Substitutions at the interface between a minibinder and PA1533

The target is the nucleoid-associated protein PA1533. Its binding site is rich in methionine and glutamine and comprises an N-terminal helical stretch, a helical stretch nearer the C terminus, and the adjoining loops. The binder is a helical minibinder of 77 residues that meets this site mainly through its first and third helices. All structures and binding effects described here are computed predictions, not experimental measurements.

Target sequence: MMKGGMAGLMKQAQQMQEKMQKMQEELANAEVTGQSGAGLVSVVMTGRHDVKRVSLDDSLMQEDKEILEDLIAAAVNDAVRKIEQNNQEKMSGFTSGMQLPPGFKMPF

Starting binder sequence: SKDAEAKMKLSTLYVALALEAAKFQGAKDPEGIIRKMEGLVDDFRQDLEDAGYPEDDIDALIKVIKNIMKKMINILQ

Modelled complex:
């Protein structure tokens, strides 16, 4: 059973936990578009790594099968990289939304 | 006050943890990042012990903080 100032600390920690849970859900649902071949292949992927759509430019229907396979793989990898970048950017920006005490000094 | 200082230190801890977690992408030493994050939590625990908060209350608070840290790691690792 917590008393006084520790109860306030726990409340602050629980509010942060709630914000982290909400951010995790937002990141999981966020969509990115991975591309390859200067946009001839695009892949829409969620932060859960669900592929929602693969789009191939009509011009690719005349190319060798191996070229399509390579471009699809590249587009998938590009989508994964963009998810990783989005996650990193949102985590770094997470601190910008915090309510910080007066006189707060960055640890670095 | 003691409580105001502890709240400031908790906010500082969250910023420091989030900034460390942001280093995971492309990291050559992810275990080093985790050890740094664990060290930050340990330092905060020591600050609460030095400030005289009850041990059971400290344990409960640190458990919540460690759960948040694990989520940061899971998101970025």

Each variant is made from, and compared with, the best design so far. Substitutions always refer to the binder.

The A22M substitution in helix 1 increases the predicted affinity of the starting binder. Alanine offers only a backbone hydrogen bond to target Q88, whereas methionine keeps that bond and also lies against target M91 and S92. Although binder Q25 loses its packing with target E84, the added reach of a flexible nonpolar side chain probably outweighs the loss. A22M is carried forward.

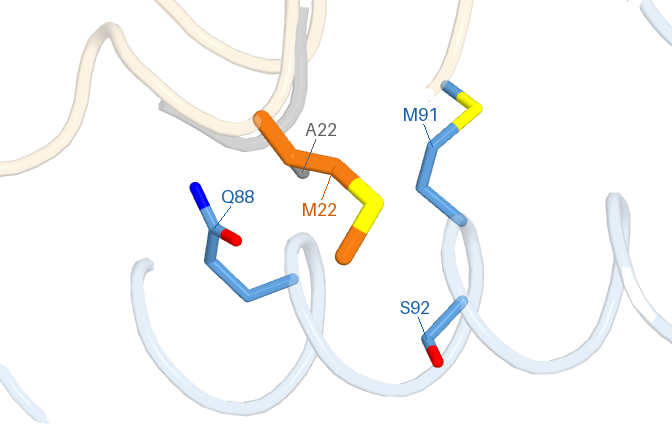
A22M beside target Q88, M91 and S92, with the old side chain in gray, the new one in orange and target residues in blue. Here and below, any dashes link polar atoms that lie close in one sampled model; only those that persist from model to model count as bonds in the text.

The binder with S11K+L19A is predicted to match the best design so far. In helix 1, S11 hydrogen-bonds to target Q12 and the backbone of target Q99, while lysine simply rests against Q12. Alanine at position 19 still reaches target F108, as leucine does. The serine's bonds and the leucine's bulk appear dispensable together, and the pair is not retained.

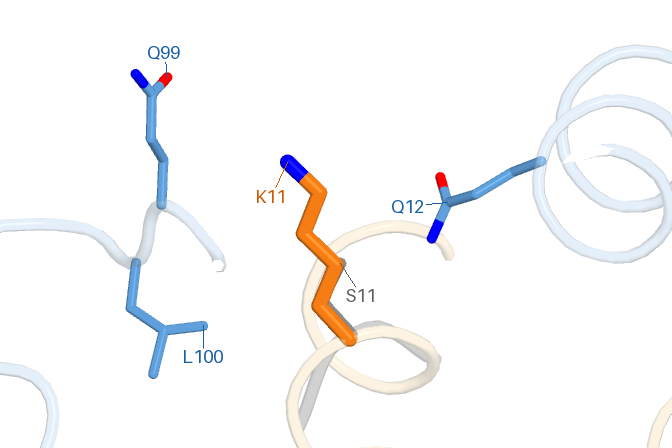
S11K with target Q12, Q99 and L100.

With M8E+L19E, the complex is expected to form as readily as before. Binder M8 and L19 touch P101 and F108, respectively, in the target's C-terminal loop, and neither glutamate keeps a stable contact. Charged groups are poor partners for these nonpolar residues, so the unchanged outcome suggests that the lost contacts contribute little. Neither substitution is kept.

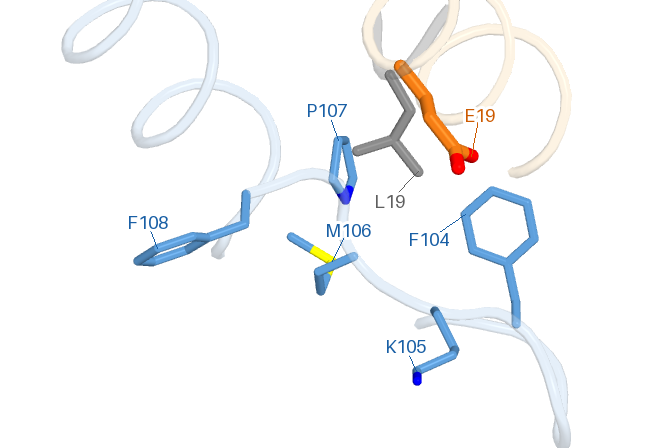
L19E with target residues F104 to F108.

For M22T+K71T, the computed effect on binding is neutral. Threonine at position 22 preserves the backbone bond to target Q88 and the contact with M91, but does not reach S92. In helix 3, threonine at position 71 stays against target M20 and trades lysine's hydrogen bonds to target Q21 and Q24 for packing with Q24. The individual effects may be small or may cancel, and the A22M design stands.

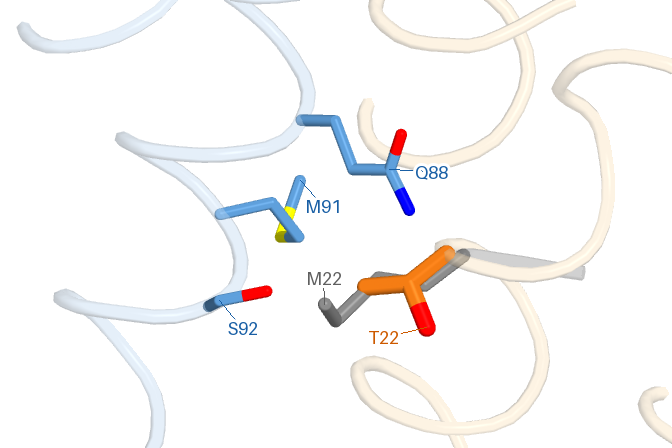
M22T with target Q88, M91 and S92.

The T12M substitution in helix 1 does not alter the predicted affinity. Threonine contacts target F104, whereas methionine contacts target P107. Exchanging one nonpolar partner in the loop for another seems to bring no net benefit, and T12 is retained.

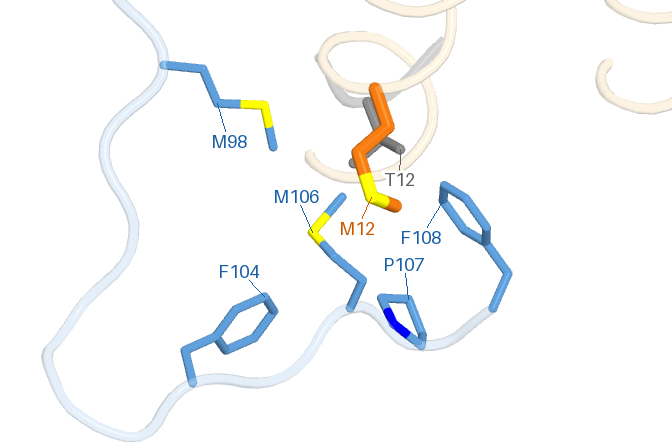
T12M with target M98, F104, M106, P107 and F108.

The binder with K71I+L76M is predicted to outbind the best design so far. Isoleucine gives up lysine's hydrogen bonds and fits against target M20, Q21 and Q24. Methionine at position 76, near the end of helix 3, has the same target partners as leucine: N87, Q88 and M91. Elsewhere, binder A18 gains contact with target F94, and binder Q25 regains its packing and hydrogen bond with target E84. Binder K7 loses its backbone bond to target Q12, and binder L10 and Y14 lose contact with target A13.

A nonpolar side chain at position 71 may suit the target's methionine and the aliphatic parts of its glutamines, while a flexible one at position 76 may ease the fit. Neither substitution is tested alone, so the gain belongs to the pair. The best design so far becomes A22M+K71I+L76M.

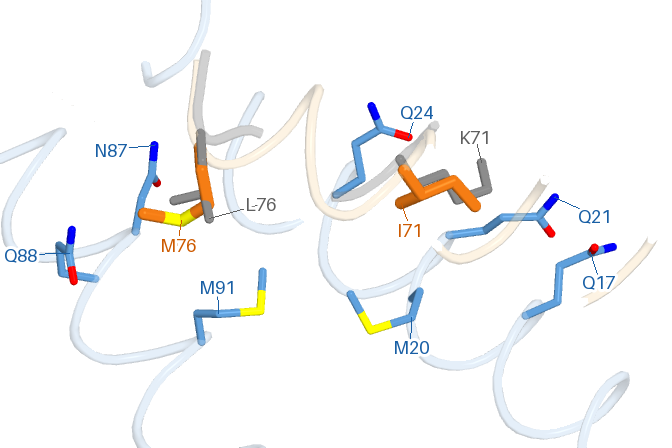
K71I+L76M with target Q17, M20, Q21, Q24, N87, Q88 and M91.

If the binder takes on D3S+L61F, its complex is predicted to form just as readily. Near the start of helix 1, serine loses aspartate's hydrogen bond to the backbone of target G5 and only grazes that residue. In helix 3, phenylalanine keeps leucine's contacts with target M6, L9 and M10 and adds A13. This nonpolar patch apparently has room for a ring, although a gain there could be masking a loss at position 3. The pair is set aside.

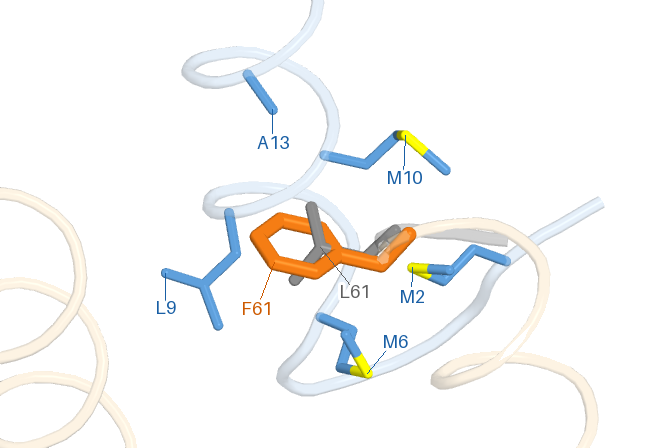
L61F with target M2, M6, L9, M10 and A13.

For Q25I, in the loop after helix 1, predicted binding moves neither up nor down. Glutamine lies against target E84 and Q88 and hydrogen-bonds to both, in the case of E84 through the target backbone. Isoleucine retains only the packing with Q88, while binder I75 gains contact with target L27. The hydrogen bonds seem inessential, but with no gain Q25 stays.

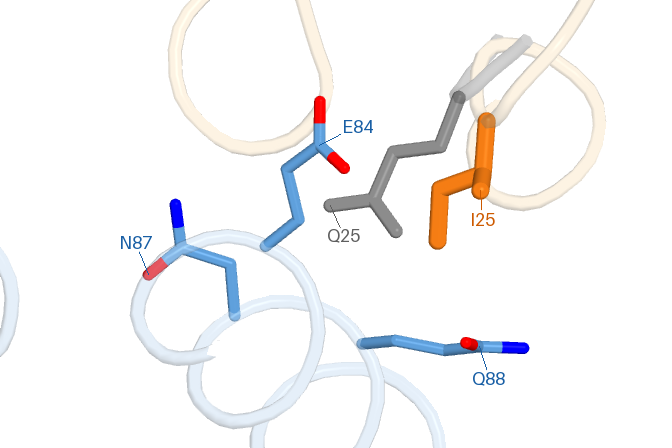
Q25I with target E84, N87 and Q88.

Made in the design that now includes K71I+L76M, T12M leaves the predicted affinity unchanged. This time methionine keeps threonine's contact with target F104 and adds P107. The extra contact may count for little because a terminal loop can be mobile, and the substitution is not adopted.

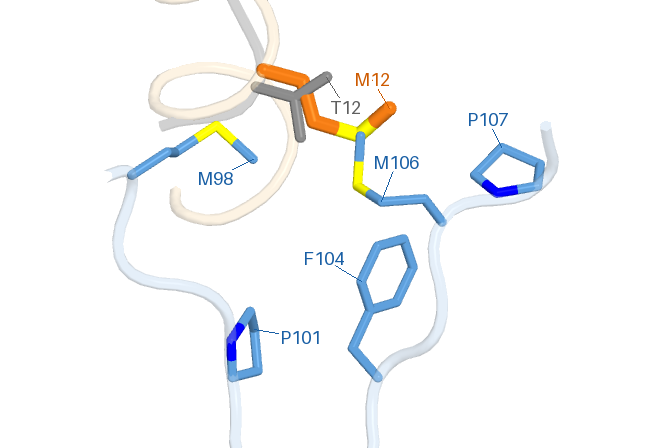
T12M with target M98, P101, F104, M106 and P107.

The Q25T+I75M variant is modelled as binding on a par with the best design so far. Threonine still touches target E84 and hydrogen-bonds to Q88, but loses the bond to the E84 backbone. In helix 3, I75 sits against target Q24, N87 and M91. Methionine keeps Q24, M91 and the backbone hydrogen bond to N87, and trades packing with N87 for target M20 and M23. This methionine-rich patch appears to accept either nonpolar shape, and the variant is not carried forward.

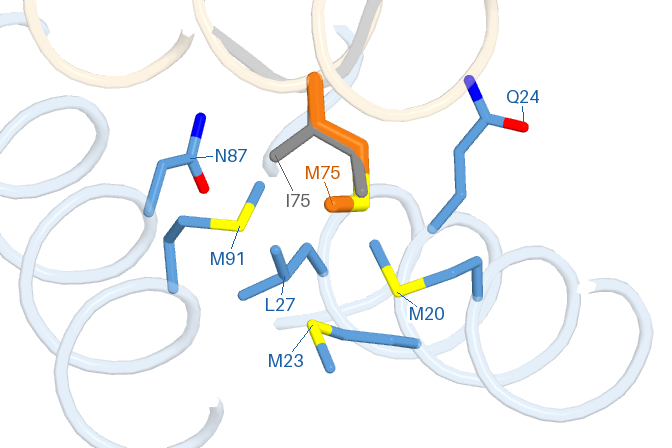
I75M with target M20, M23, Q24, L27, N87 and M91.

With L10N+M72Y, the complex is expected to form far less readily. L10 in helix 1 lies against target L9 and Q12, whereas asparagine scarcely reaches Q12. M72 in helix 3 spans target M20, M91 and F94, whereas tyrosine keeps only M91. The binder shifts on the target: its D3, A6 and K7 lose packing with target G5, L9 and G8, respectively, and its L40 meets target P107 and F108. A polar amide may be unsuited to the first site, or a rigid ring to the second, but the two effects cannot be separated. Both substitutions are discarded.

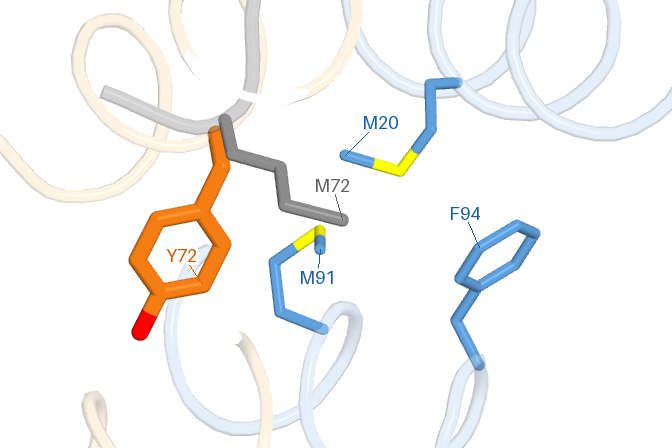
M72Y with target M20, M91 and F94.

For Q25R, the prediction is no net change in binding. Arginine forms a salt bridge with target E84 in place of glutamine's hydrogen bonds and its contact with target Q88. The charges are complementary, but the cost of removing water from them may offset their attraction. Q25 is retained.

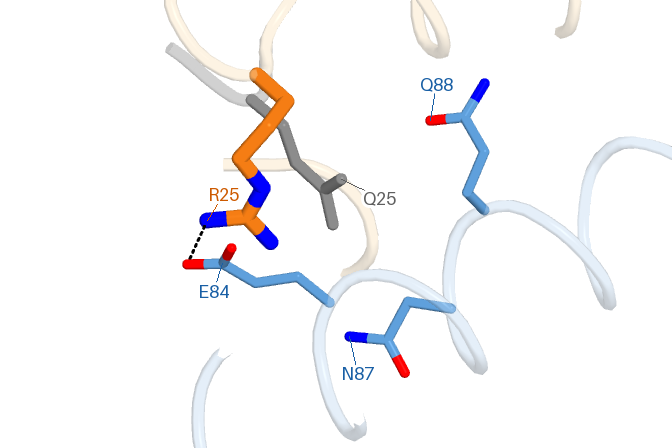
Q25R with target E84, N87 and Q88.

The I75K substitution greatly decreases the predicted affinity. Isoleucine's packing with target Q24, N87 and M91 disappears, along with the backbone bond to N87, and lysine makes only a glancing contact with target E25. The losses extend to helix 1, where binder A18, L19 and M22 lose packing with target F94, T95 and Q88, respectively. Since methionine is tolerated here alongside Q25T, the likely cause is that a charged group cannot settle into this largely nonpolar patch. I75 is kept.

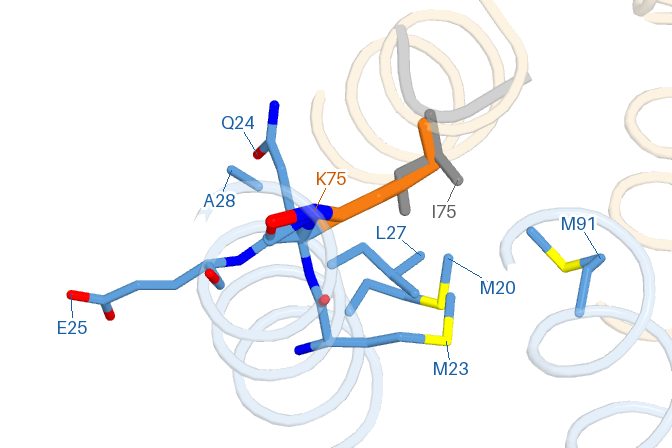
I75K with target M20, M23, Q24, E25, L27, A28 and M91.

The binder with A18W+Q25H is predicted to underperform the best design so far. A18 in helix 1 touches target M91 and F94. Tryptophan additionally reaches target M20, M23, T95 and M98 and hydrogen-bonds to T95. However, histidine at position 25 makes no lasting contact, binder L19 loses target T95, and binder M22 loses packing with target Q88 and M91. The large ring may make its contacts by prying its neighbors off the target. The tolerance of other substitutions at position 25 supports this reading, although histidine may share the responsibility. The pair is dropped.

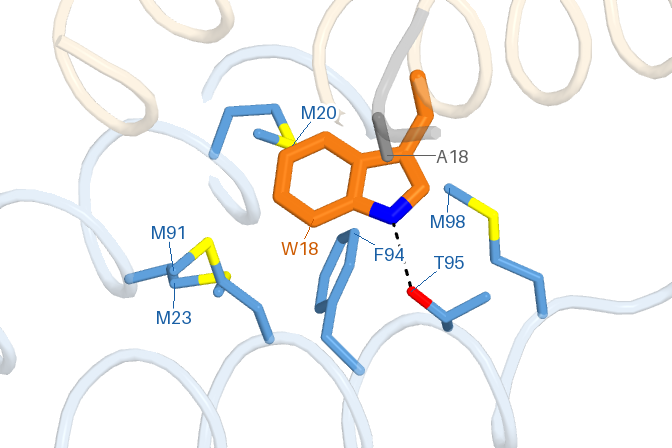
A18W with target M20, M23, M91, F94, T95 and M98.

If the binder carries M8I+D57P, its complex is expected to form about as readily. Isoleucine preserves the contact of position 8 with target P101, and proline, like aspartate, rests against target M2 and M6. Position 57 lies early in helix 3, where proline is generally easier to accommodate than in mid-helix. Neither substitution is adopted.

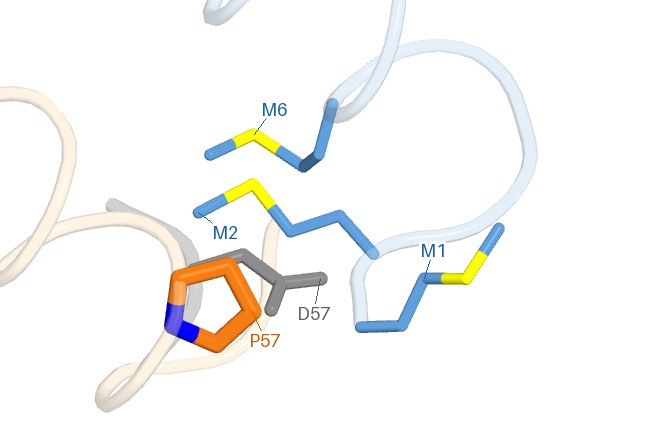
D57P with target M1, M2 and M6.

For T12Q, computed binding stays level. Glutamine loses threonine's contact with target F104 and finds no consistent partner, which again suggests that position 12 contributes little. The design keeps T12.

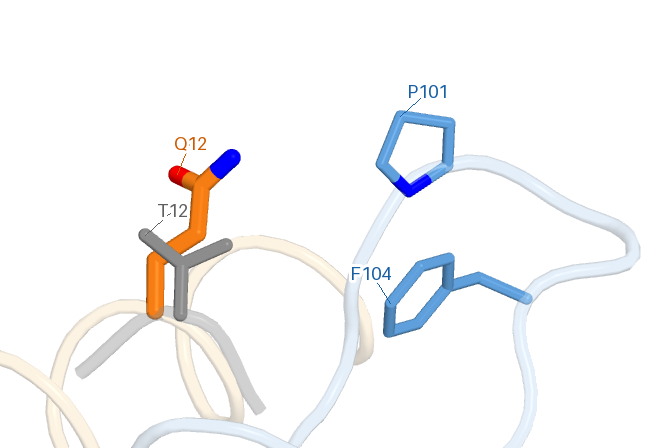
T12Q with target P101 and F104.

Together, T12M+L19E do not alter the predicted affinity. Methionine adds target P107 to the existing contact with F104, while glutamate loses leucine's contacts with target T95 and M106 and keeps F108. Compensation is possible, but earlier variants suggest that both positions are simply permissive. The pair is not retained.

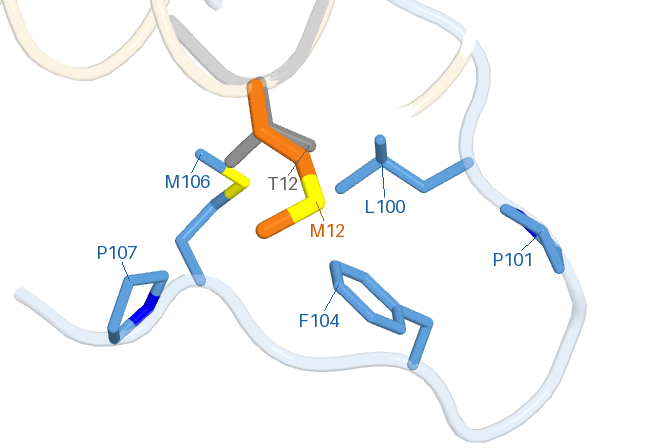
T12M with target L100, P101, F104, M106 and P107.

The binder with D57H is expected to equal the best design so far. Histidine touches target M2 and M6 just as aspartate does, so a negative charge appears unnecessary here. D57 remains.

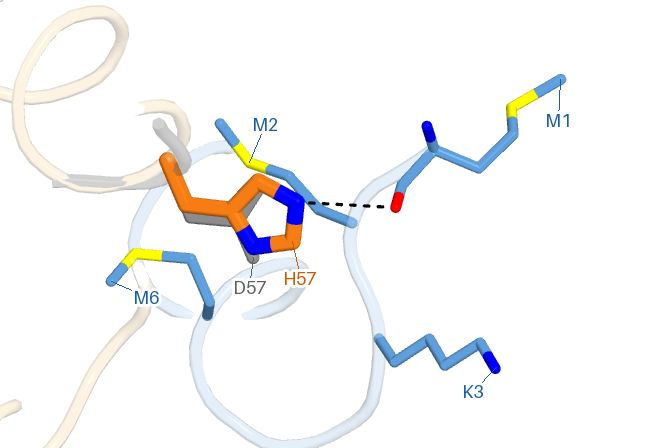
D57H with target M1, M2, K3 and M6.

The best design overall is A22M+K71I+L76M, which is predicted to bind far better than the starting binder and has a confidently modelled interface.

Its sequence is: SKDAEAKMKLSTLYVALALEAMKFQGAKDPEGIIRKMEGLVDDFRQDLEDAGYPEDDIDALIKVIKNIMKIMINIMQ

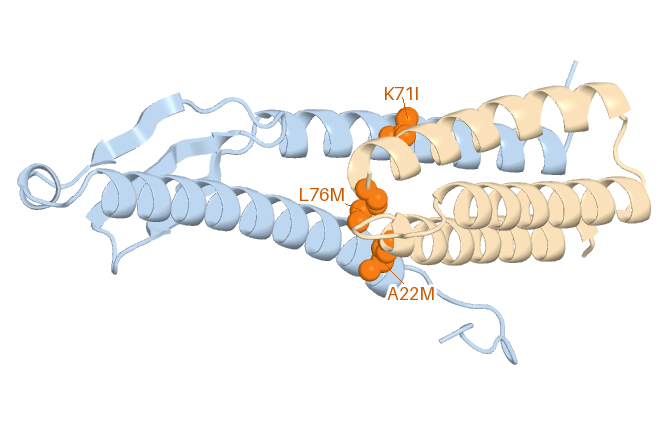
The whole final complex, with the target in pale blue, the binder in pale orange and the side chains of A22M+K71I+L76M as orange spheres.

The predictions favor a binder that presents well-fitted nonpolar side chains to the target's helices, especially around target M20, M91 and F94. On the binder, they favor methionine at position 22, isoleucine at 71 together with methionine at 76, and a nonpolar residue such as isoleucine or methionine at 75. They also favor keeping L10 and M72, and probably a small residue at 18. Leucine or phenylalanine at 61 covers target M6, L9 and M10. Binder Y14, V15, V64 and I68 line the interface too, but their preferences are untested.

Binder positions 8, 12, 19 and 57, which mainly face the target's terminal loops, and position 25 in the binder's own loop accept varied chemistry without predicted gain, even when a contact or salt bridge is added. The predictions disfavor lysine at 75 and the pairs L10N+M72Y and A18W+Q25H, which suggests avoiding charge or polarity in the central nonpolar contacts, and bulk that displaces neighboring side chains from the target.